The target is a DUF86 domain-containing protein from Lactobacillales.

Target sequence: MRSQSLETDIAYLKDMVLYLDKAVAVLDKARRYNLPLDDDMVVDSIAMNLGQVGEQLSLGKLSEEVKQKYSDRINWVQIKGFRNFIYHNYSNLNFKIVEGILKESVPKTKESLYSIIRELEGEL

Starting antibody Fv, with VH and VL each numbered sequentially: VH: QVQLVQSGAEVKKPGASVKVSCKAFGYNFFDSVVHWVRQAPGQGLEWVGWIVVVFDLTNYAQKFQGRVTMTRDTSISTAYMELSRLRSDDTAVYYCARLNQRTTSLDIWGQGTMVTVSS VL: DIQMTQSPSSVSASVGDRVTIACRASESVKNNLNWYQQRPGKAPQLLIYAASKLKSGVPSRFSGSGSGTDFTLTINSLQPEDFATYYCQQDNGNPVTFGGGTKLEIK

The predicted pose of the binder on its target:
Amino acid sequence: MRSQSLETDIAYLKDMVLYLDKAVAVLDKARRYNLPLDDDMVVDSIAMNLGQVGEQLSLGKLSEEVKQKYSDRINWVQIKGFRNFIYHNYSNLNFKIVEGILKESVPKTKESLYSIIRELEGEL
Amino acid sequence: QVQLVQSGAEVKKPGASVKVSCKAFGYNFFDSVVHWVRQAPGQGLEWVGWIVVVFDLTNYAQKFQGRVTMTRDTSISTAYMELSRLRSDDTAVYYCARLNQRTTSLDIWGQGTMVTVSS
Amino acid sequence: DIQMTQSPSSVSASVGDRVTIACRASESVKNNLNWYQQRPGKAPQLLIYAASKLKSGVPSRFSGSGSGTDFTLTINSLQPEDFATYYCQQDNGNPVTFGGGTKLEIK
Repeated sequence: MRSQSLETDIAYLKDMVLYLDKAVAVLDKARRYNLPLDDDMVVDSIAMNLGQVGEQLSLGKLSEEVKQKYSDRINWVQIKGFRNFIYHNYSNLNFKIVEGILKESVPKTKESLYSIIRELEGEL
Repeated sequence: QVQLVQSGAEVKKPGASVKVSCKAFGYNFFDSVVHWVRQAPGQGLEWVGWIVVVFDLTNYAQKFQGRVTMTRDTSISTAYMELSRLRSDDTAVYYCARLNQRTTSLDIWGQGTMVTVSS
Repeated sequence: DIQMTQSPSSVSASVGDRVTIACRASESVKNNLNWYQQRPGKAPQLLIYAASKLKSGVPSRFSGSGSGTDFTLTINSLQPEDFATYYCQQDNGNPVTFGGGTKLEIK
């Protein structure tokens, strides 16, 4: 069983928030500059950032201890889904699906991540 | 074998609801998108909506907004479409179909479920 | 909504004939255009995706062409099993829309 520092786990959780923020920022920037929202570069940039959220759950990153402790607060399967769904559908992503993820899934996920981060930081 | 198997035919009265099931075999249902398409007798194909299974994320054609609900149960690899406040012009065969991720096309279709709405 | 217009609505032809079916989109759908075959009493089946690519197992007598707004399905040397209804479908925009169908009947 591997043990890692609380600070390392907090860093992975903050990386998830960072990539969620980056994905939303791409959409906001596309709107600000009147870029087509279904432009391949726009969709691909959003997809890459959403995929990185799930990457933080890969073996050797966020600890199993944190995953188990907070399994009632956040659906880690859905977080993994950011990576799996995006990467498996990368070249053919429908913008309406991507937009739905950003509007419905991302805010809820960020709220849960902030709650977890706050608790873990209080344990330092 | 990759296939979609739908629930059996239904006869309903106006004002009732119907829930059609669509069970997936032979592929990763969790990572998939399921479309629902209907066909009234002697008519063409009409898109009803889609569900992205992993996110429980739905999108419905505007004419069905407020009357259709698409859901899924990942533990039994099954998608559902429920249509409420049925009218006689909802009489149709209802199909589920898988979106193929590589081709951006509906490559596997269920056998269809006939829903008849009559007074 | 992107409207898909198919023509003709029906066509009569003989075994061995060449048949061409047209599909026009009200705005560009790029190459995101699929063709389906529906035999009487059966579910639709995918024939062609991305305007011109045959699904695995589809006979080479079927071909698709076009991009943008104008698309064509061609069936060379019709066989008895080809008498069916054909639908085009775009997946470039939401909502997904189908053409009205073309019924291919035996003469």

All structures and binding changes here come from computed predictions of each variant's interface, not from measurements.

Q: What does the substitution T104N do in CDR3 of VH?

A: It is predicted to be beneficial. VH Thr104 hydrogen-bonds to target Asn92, whereas the asparagine bonds to target Asn94, and VH Val33 gains contact with target Ile97. The longer reach of an amide may suit this polar target loop. This mutant becomes the parent sequence.

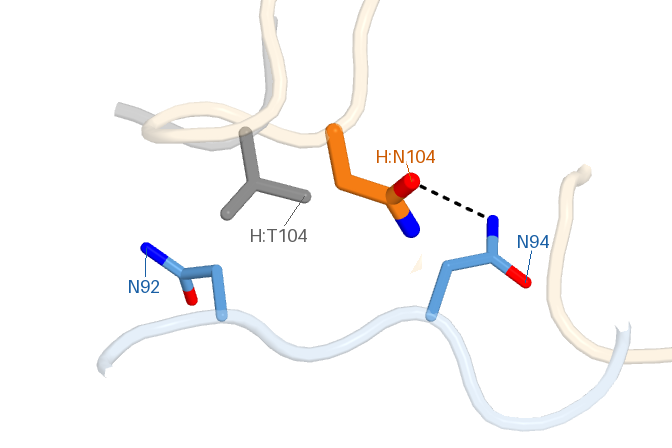
VH T104N is shown with target Asn92 and Asn94, with the old side chain in gray, the new one in orange and target residues in blue. Throughout, dashed lines are the polar contacts of just the one model drawn; the text follows the consensus of the predictions, so the two can differ.

Q: How does K55H, in CDR2 of VL, compare with the parent sequence?

A: It is predicted to be neutral. Neither lysine nor histidine makes a lasting contact with the target, which probably explains the indifference. The substitution is not carried forward.

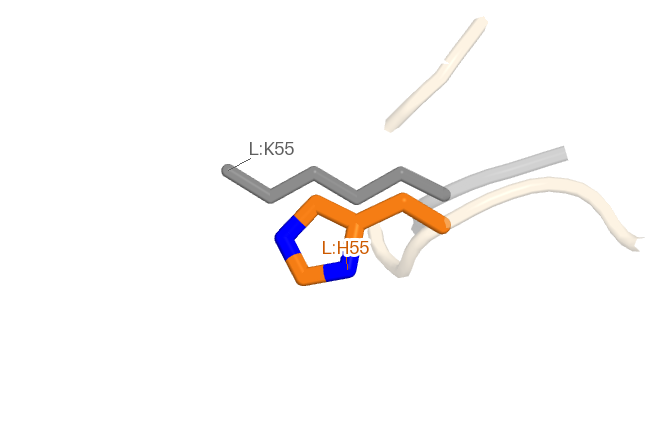
VL K55H is shown, with no target residue near enough to draw.

Q: What happens with Q101Y in CDR3 of VH?

A: The mutant ranks lower. VH Gln101 lies against target Phe85 and Asn89 and hydrogen-bonds to the latter. Tyrosine touches both but trades that bond for a backbone hydrogen bond with target Asn92. Elsewhere, VH Val33 leaves target Ile97, VH Asn104 loses its bond to target Asn94, and VL Lys30 loses its salt bridge with target Asp38. The bulky ring may unsettle the surrounding fit, and glutamine stays.

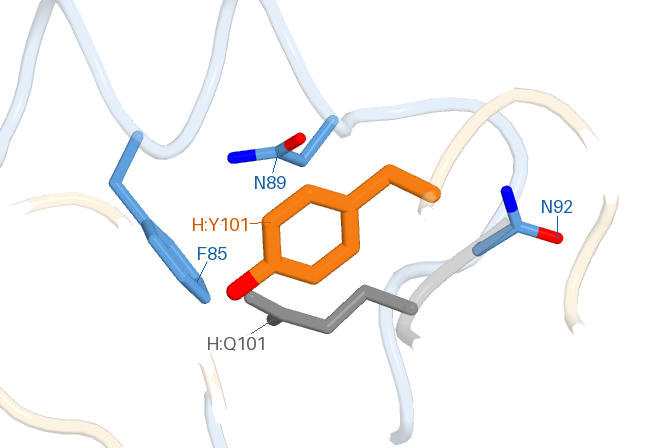
VH Q101Y is shown with target Phe85, Asn89 and Asn92.

Q: How does L57N fare in CDR2 of VH?

A: It is predicted to be severely damaging. VH Leu57 rests on a target helix at Gly100, Ile101 and Glu104, and with asparagine the antibody can no longer be placed reliably. The side chains are similar in size, so the likely problem is a polar amide where a hydrophobic group covered the helix. Leucine is retained.

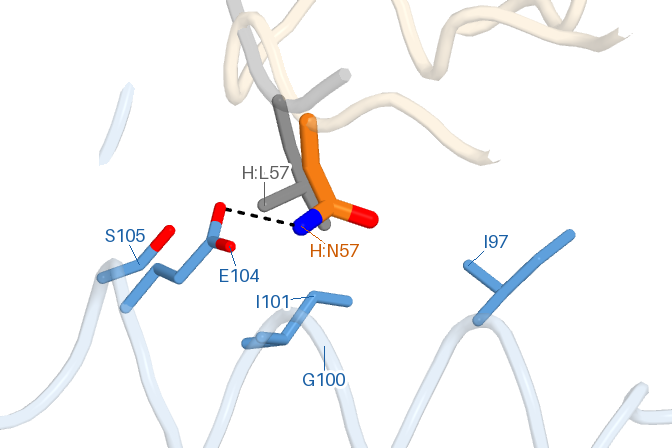
VH L57N is shown with target Ile97, Gly100, Ile101, Glu104 and Ser105.

Q: What if VH Q101N is paired with VL N94D, each in its chain's CDR3?

A: This mutant is expected to be a weaker binder. VH Asn101 keeps the hydrogen bond to target Asn89 and adds a backbone bond with target Asn92, but no longer reaches target Phe85. VL Asp94 lies against target Lys96, as the asparagine did.

Other contacts shift too. VH Phe30 and Val54 meet target Gln78, and VH Trp50 meets target Lys96, while VH Val33, Phe55 and Asn104 part from target Ile97, Gly81 and Asn94, respectively. This mutant alone cannot separate the effects of its substitutions, and neither is kept.

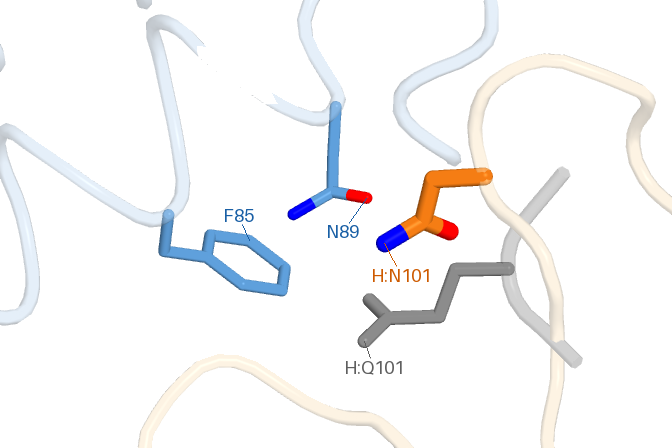
VH Q101N is shown with target Phe85 and Asn89.

Q: What comes of combining D31G in CDR1 and V52Y in CDR2 of VH?

A: The pair ranks far lower. In the parent sequence, VH Asp31 hydrogen-bonds to target His88, and VH Val52 sits against target Phe85 and Ile97. The mutant has no dependable binding geometry. Glycine removes a polar side chain, and tyrosine may overcrowd a space suited to valine, so either or both could be responsible. The parent sequence stands.

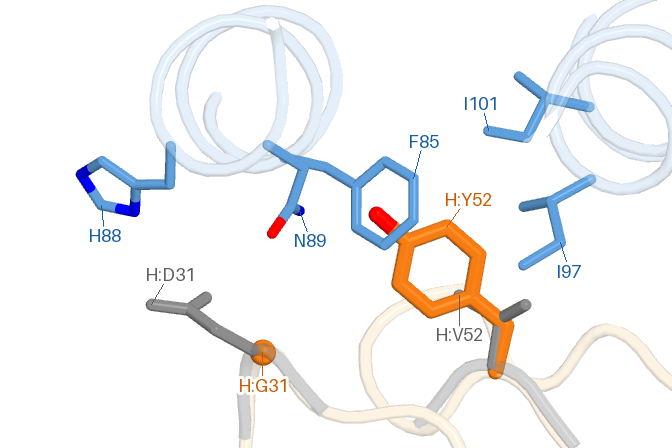
VH V52Y and D31G are laid onto the parent's pose, with target Phe85, His88, Asn89, Ile97 and Ile101.

Q: How about F55E in CDR2 of VH together with D91H in CDR3 of VL?

A: The combination is predicted to be strongly deleterious. VH Phe55 covers a hydrophobic patch formed by target Gly81, Phe82, Phe85 and Ile101. VL Asp91 hydrogen-bonds to target Asn94 and forms a salt bridge with target Lys96. Where the mutant would sit is uncertain. Burying a charge and removing a salt bridge are both plausible costs, though their shares are unknown. Both substitutions are dropped.

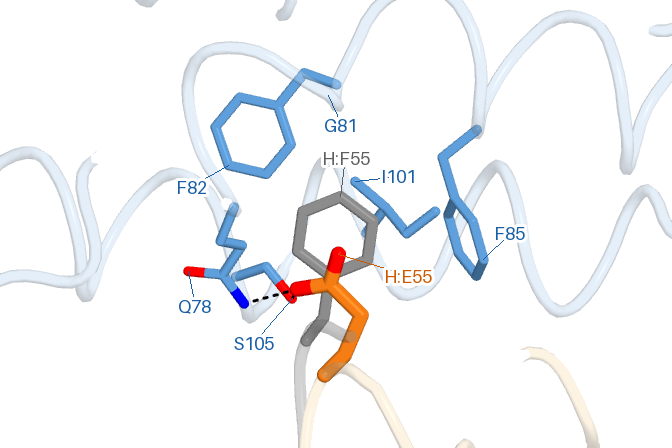
VH F55E is shown with target Gln78, Gly81, Phe82, Phe85, Ile101 and Ser105.

Q: Where does W50Y, in CDR2 of VH, rank?

A: It ranks higher and enters the parent sequence. Tryptophan and tyrosine both lie against target Ile97. The smaller ring may fit more comfortably, but the contacts do not explain the gain.

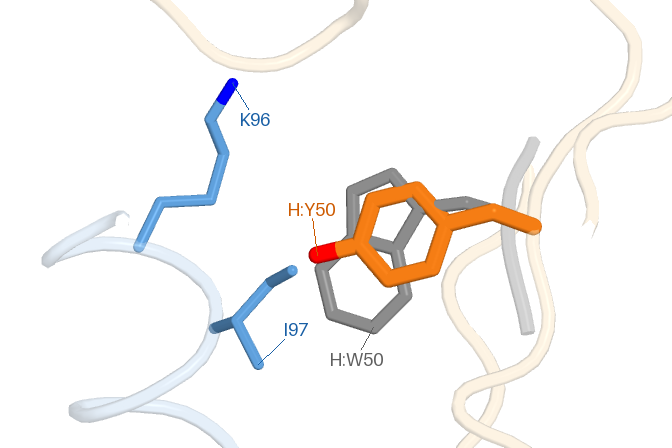
VH W50Y is shown with target Lys96 and Ile97.

Q: What follows from D56N in CDR2 and Q101N in CDR3 of VH?

A: A much weaker binder is expected. In the parent sequence, VH Asp56 only grazes target Gln78, while VH Gln101 engages target Phe85 and Asn89. The mutant yields no trustworthy model of the complex, so its contacts cannot show whether the lost charge or the shortened amide matters more. Neither substitution is adopted.

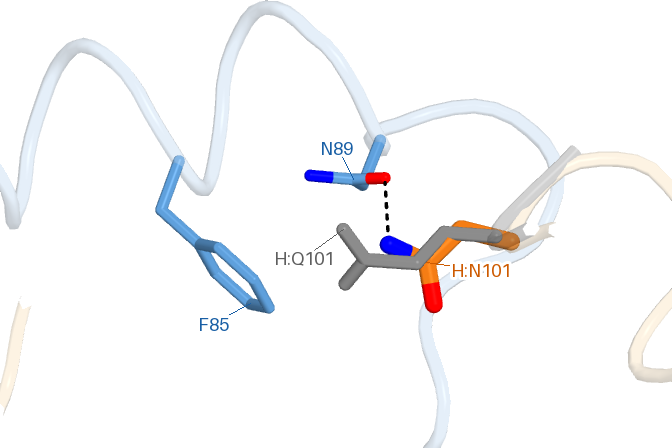
VH Q101N is drawn beside target Phe85 and Asn89.

Q: What is the effect of D91Q in CDR3 of VL?

A: It is predicted to be highly damaging. VL Asp91 holds target Lys96 through a salt bridge and a backbone hydrogen bond. Glutamine loses both and merely brushes target Asn94. This suggests that a negative charge facing the lysine is important, and aspartate remains.

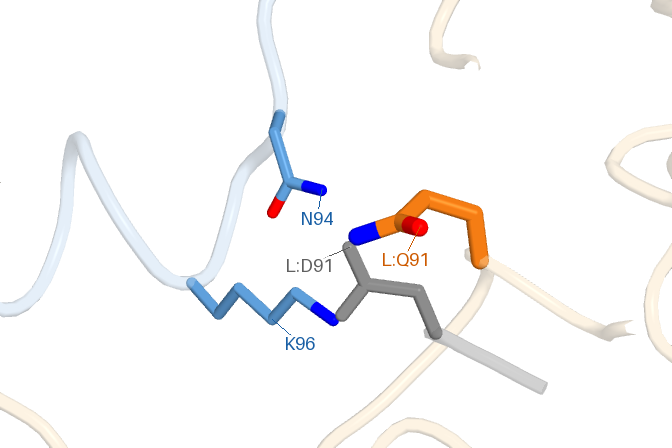
VL D91Q is shown with target Asn94 and Lys96.

Q: How does Q101N in CDR3 of VH do alone?

A: It ranks far lower than the current parent sequence. Asparagine again keeps the hydrogen bond to target Asn89 and adds a backbone bond with target Asn92, but loses contact with target Phe85. The bond from VH Asn104 to target Asn94 also disappears.

This substitution could therefore account for much of the decline in the earlier pairs that contained it. Since tyrosine also ranks lower, the position seems to favor glutamine's combination of reach and slimness. Glutamine is kept.

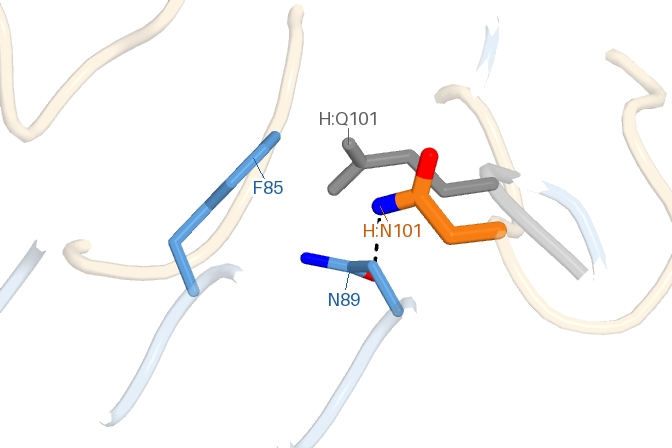
VH Q101N appears with target Phe85 and Asn89.

Q: What does N92Y do in CDR3 of VL?

A: It is predicted to be advantageous. VL Asn92 has only a glancing contact with target Lys96, whereas tyrosine hydrogen-bonds to target Asp38. VH Asn104 also gains hydrogen bonding to target Asn92, including its backbone. The long ring probably carries its hydroxyl to a partner that asparagine cannot reach. This mutant is the new parent sequence.

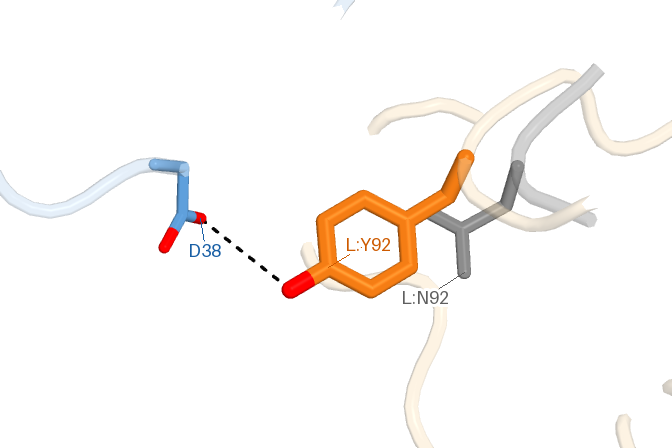
VL N92Y is shown with target Asp38.

Q: What if VH takes both F30I in CDR1 and L99Y in CDR3?

A: The mutant is expected to be a stronger binder. VH Ile30 rests on target Val77, as phenylalanine did. VH Tyr99, like the leucine, only skims target Asn94 and Ile97, and now also brushes target Asn92. VH Val54 gains packing against target Val77, Gly81 and Phe85, while VH Val33 leaves target Ile97 and VH Asn104 loses hydrogen bonds to target Asn92 and Asn94.

Closer packing on the helix may outweigh those losses, but neither substitution can be credited alone. Both are carried forward.

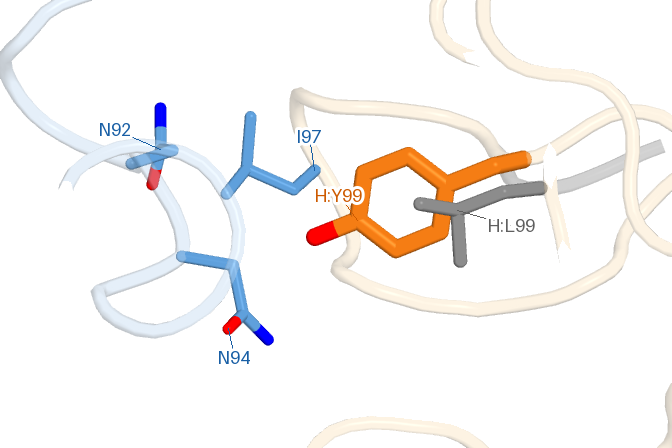
VH L99Y is shown with target Asn92, Asn94 and Ile97.

Q: How does G93L fare in CDR3 of VL?

A: It is predicted to be tolerated, ranking about level with the parent sequence. VL Gly93 makes a backbone hydrogen bond with target Lys96. Leucine hardly reaches that lysine, and VH Tyr50 loses contact with it too. The contacts do not explain why these losses cost so little. Glycine stays.

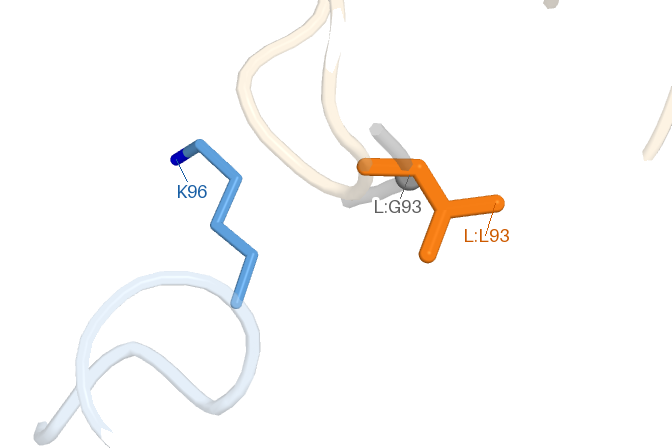
VL G93L is shown with target Lys96.

The best design overall carries VH F30I, W50Y, L99Y and T104N with VL N92Y. It ranks far higher than the start, and its interface is predicted with confidence.

Final sequence: VH: QVQLVQSGAEVKKPGASVKVSCKAFGYNFIDSVVHWVRQAPGQGLEWVGYIVVVFDLTNYAQKFQGRVTMTRDTSISTAYMELSRLRSDDTAVYYCARYNQRTNSLDIWGQGTMVTVSS VL: DIQMTQSPSSVSASVGDRVTIACRASESVKNNLNWYQQRPGKAPQLLIYAASKLKSGVPSRFSGSGSGTDFTLTINSLQPEDFATYYCQQDYGNPVTFGGGTKLEIK

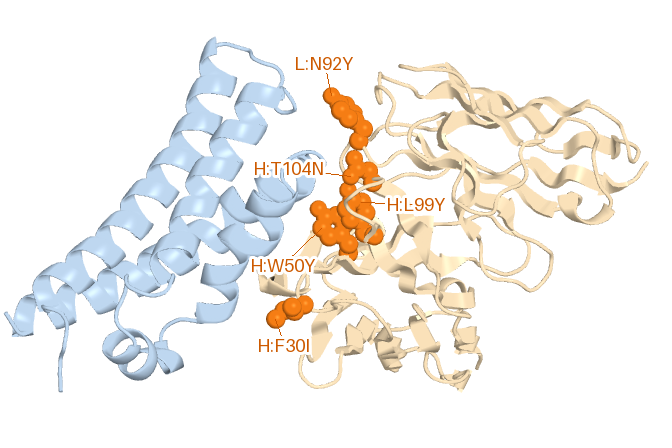
The whole final complex is shown with the target in pale blue, the binder in pale orange and side chains that differ from the start as orange spheres.

Against this target, the predictions favor hydrophobic cover for the helical surface around target Val77, Phe85, Ile97 and Ile101. VH supplies it with aliphatic side chains at Ile30, Val33, Val52, Val54 and Leu57, and aromatic ones at Tyr50 and Phe55. At VH 101, they prefer glutamine, which spans target Phe85 and Asn89, to either asparagine or tyrosine.

From VL, they favor polar and charged partners: an acidic Asp91 facing target Lys96, and a hydrogen-bonding Tyr92 facing target Asp38, which also pairs with VL Lys30. VL positions 55 and 93 accept the substitutions tried.

The predictions argue against a polar amide at VH 57, a shorter or bulkier side chain at VH 101, and loss of the charge at VL 91. An acid at VH 55, a large ring at VH 52 and glycine at VH 31 also look risky, although that evidence comes only from paired substitutions.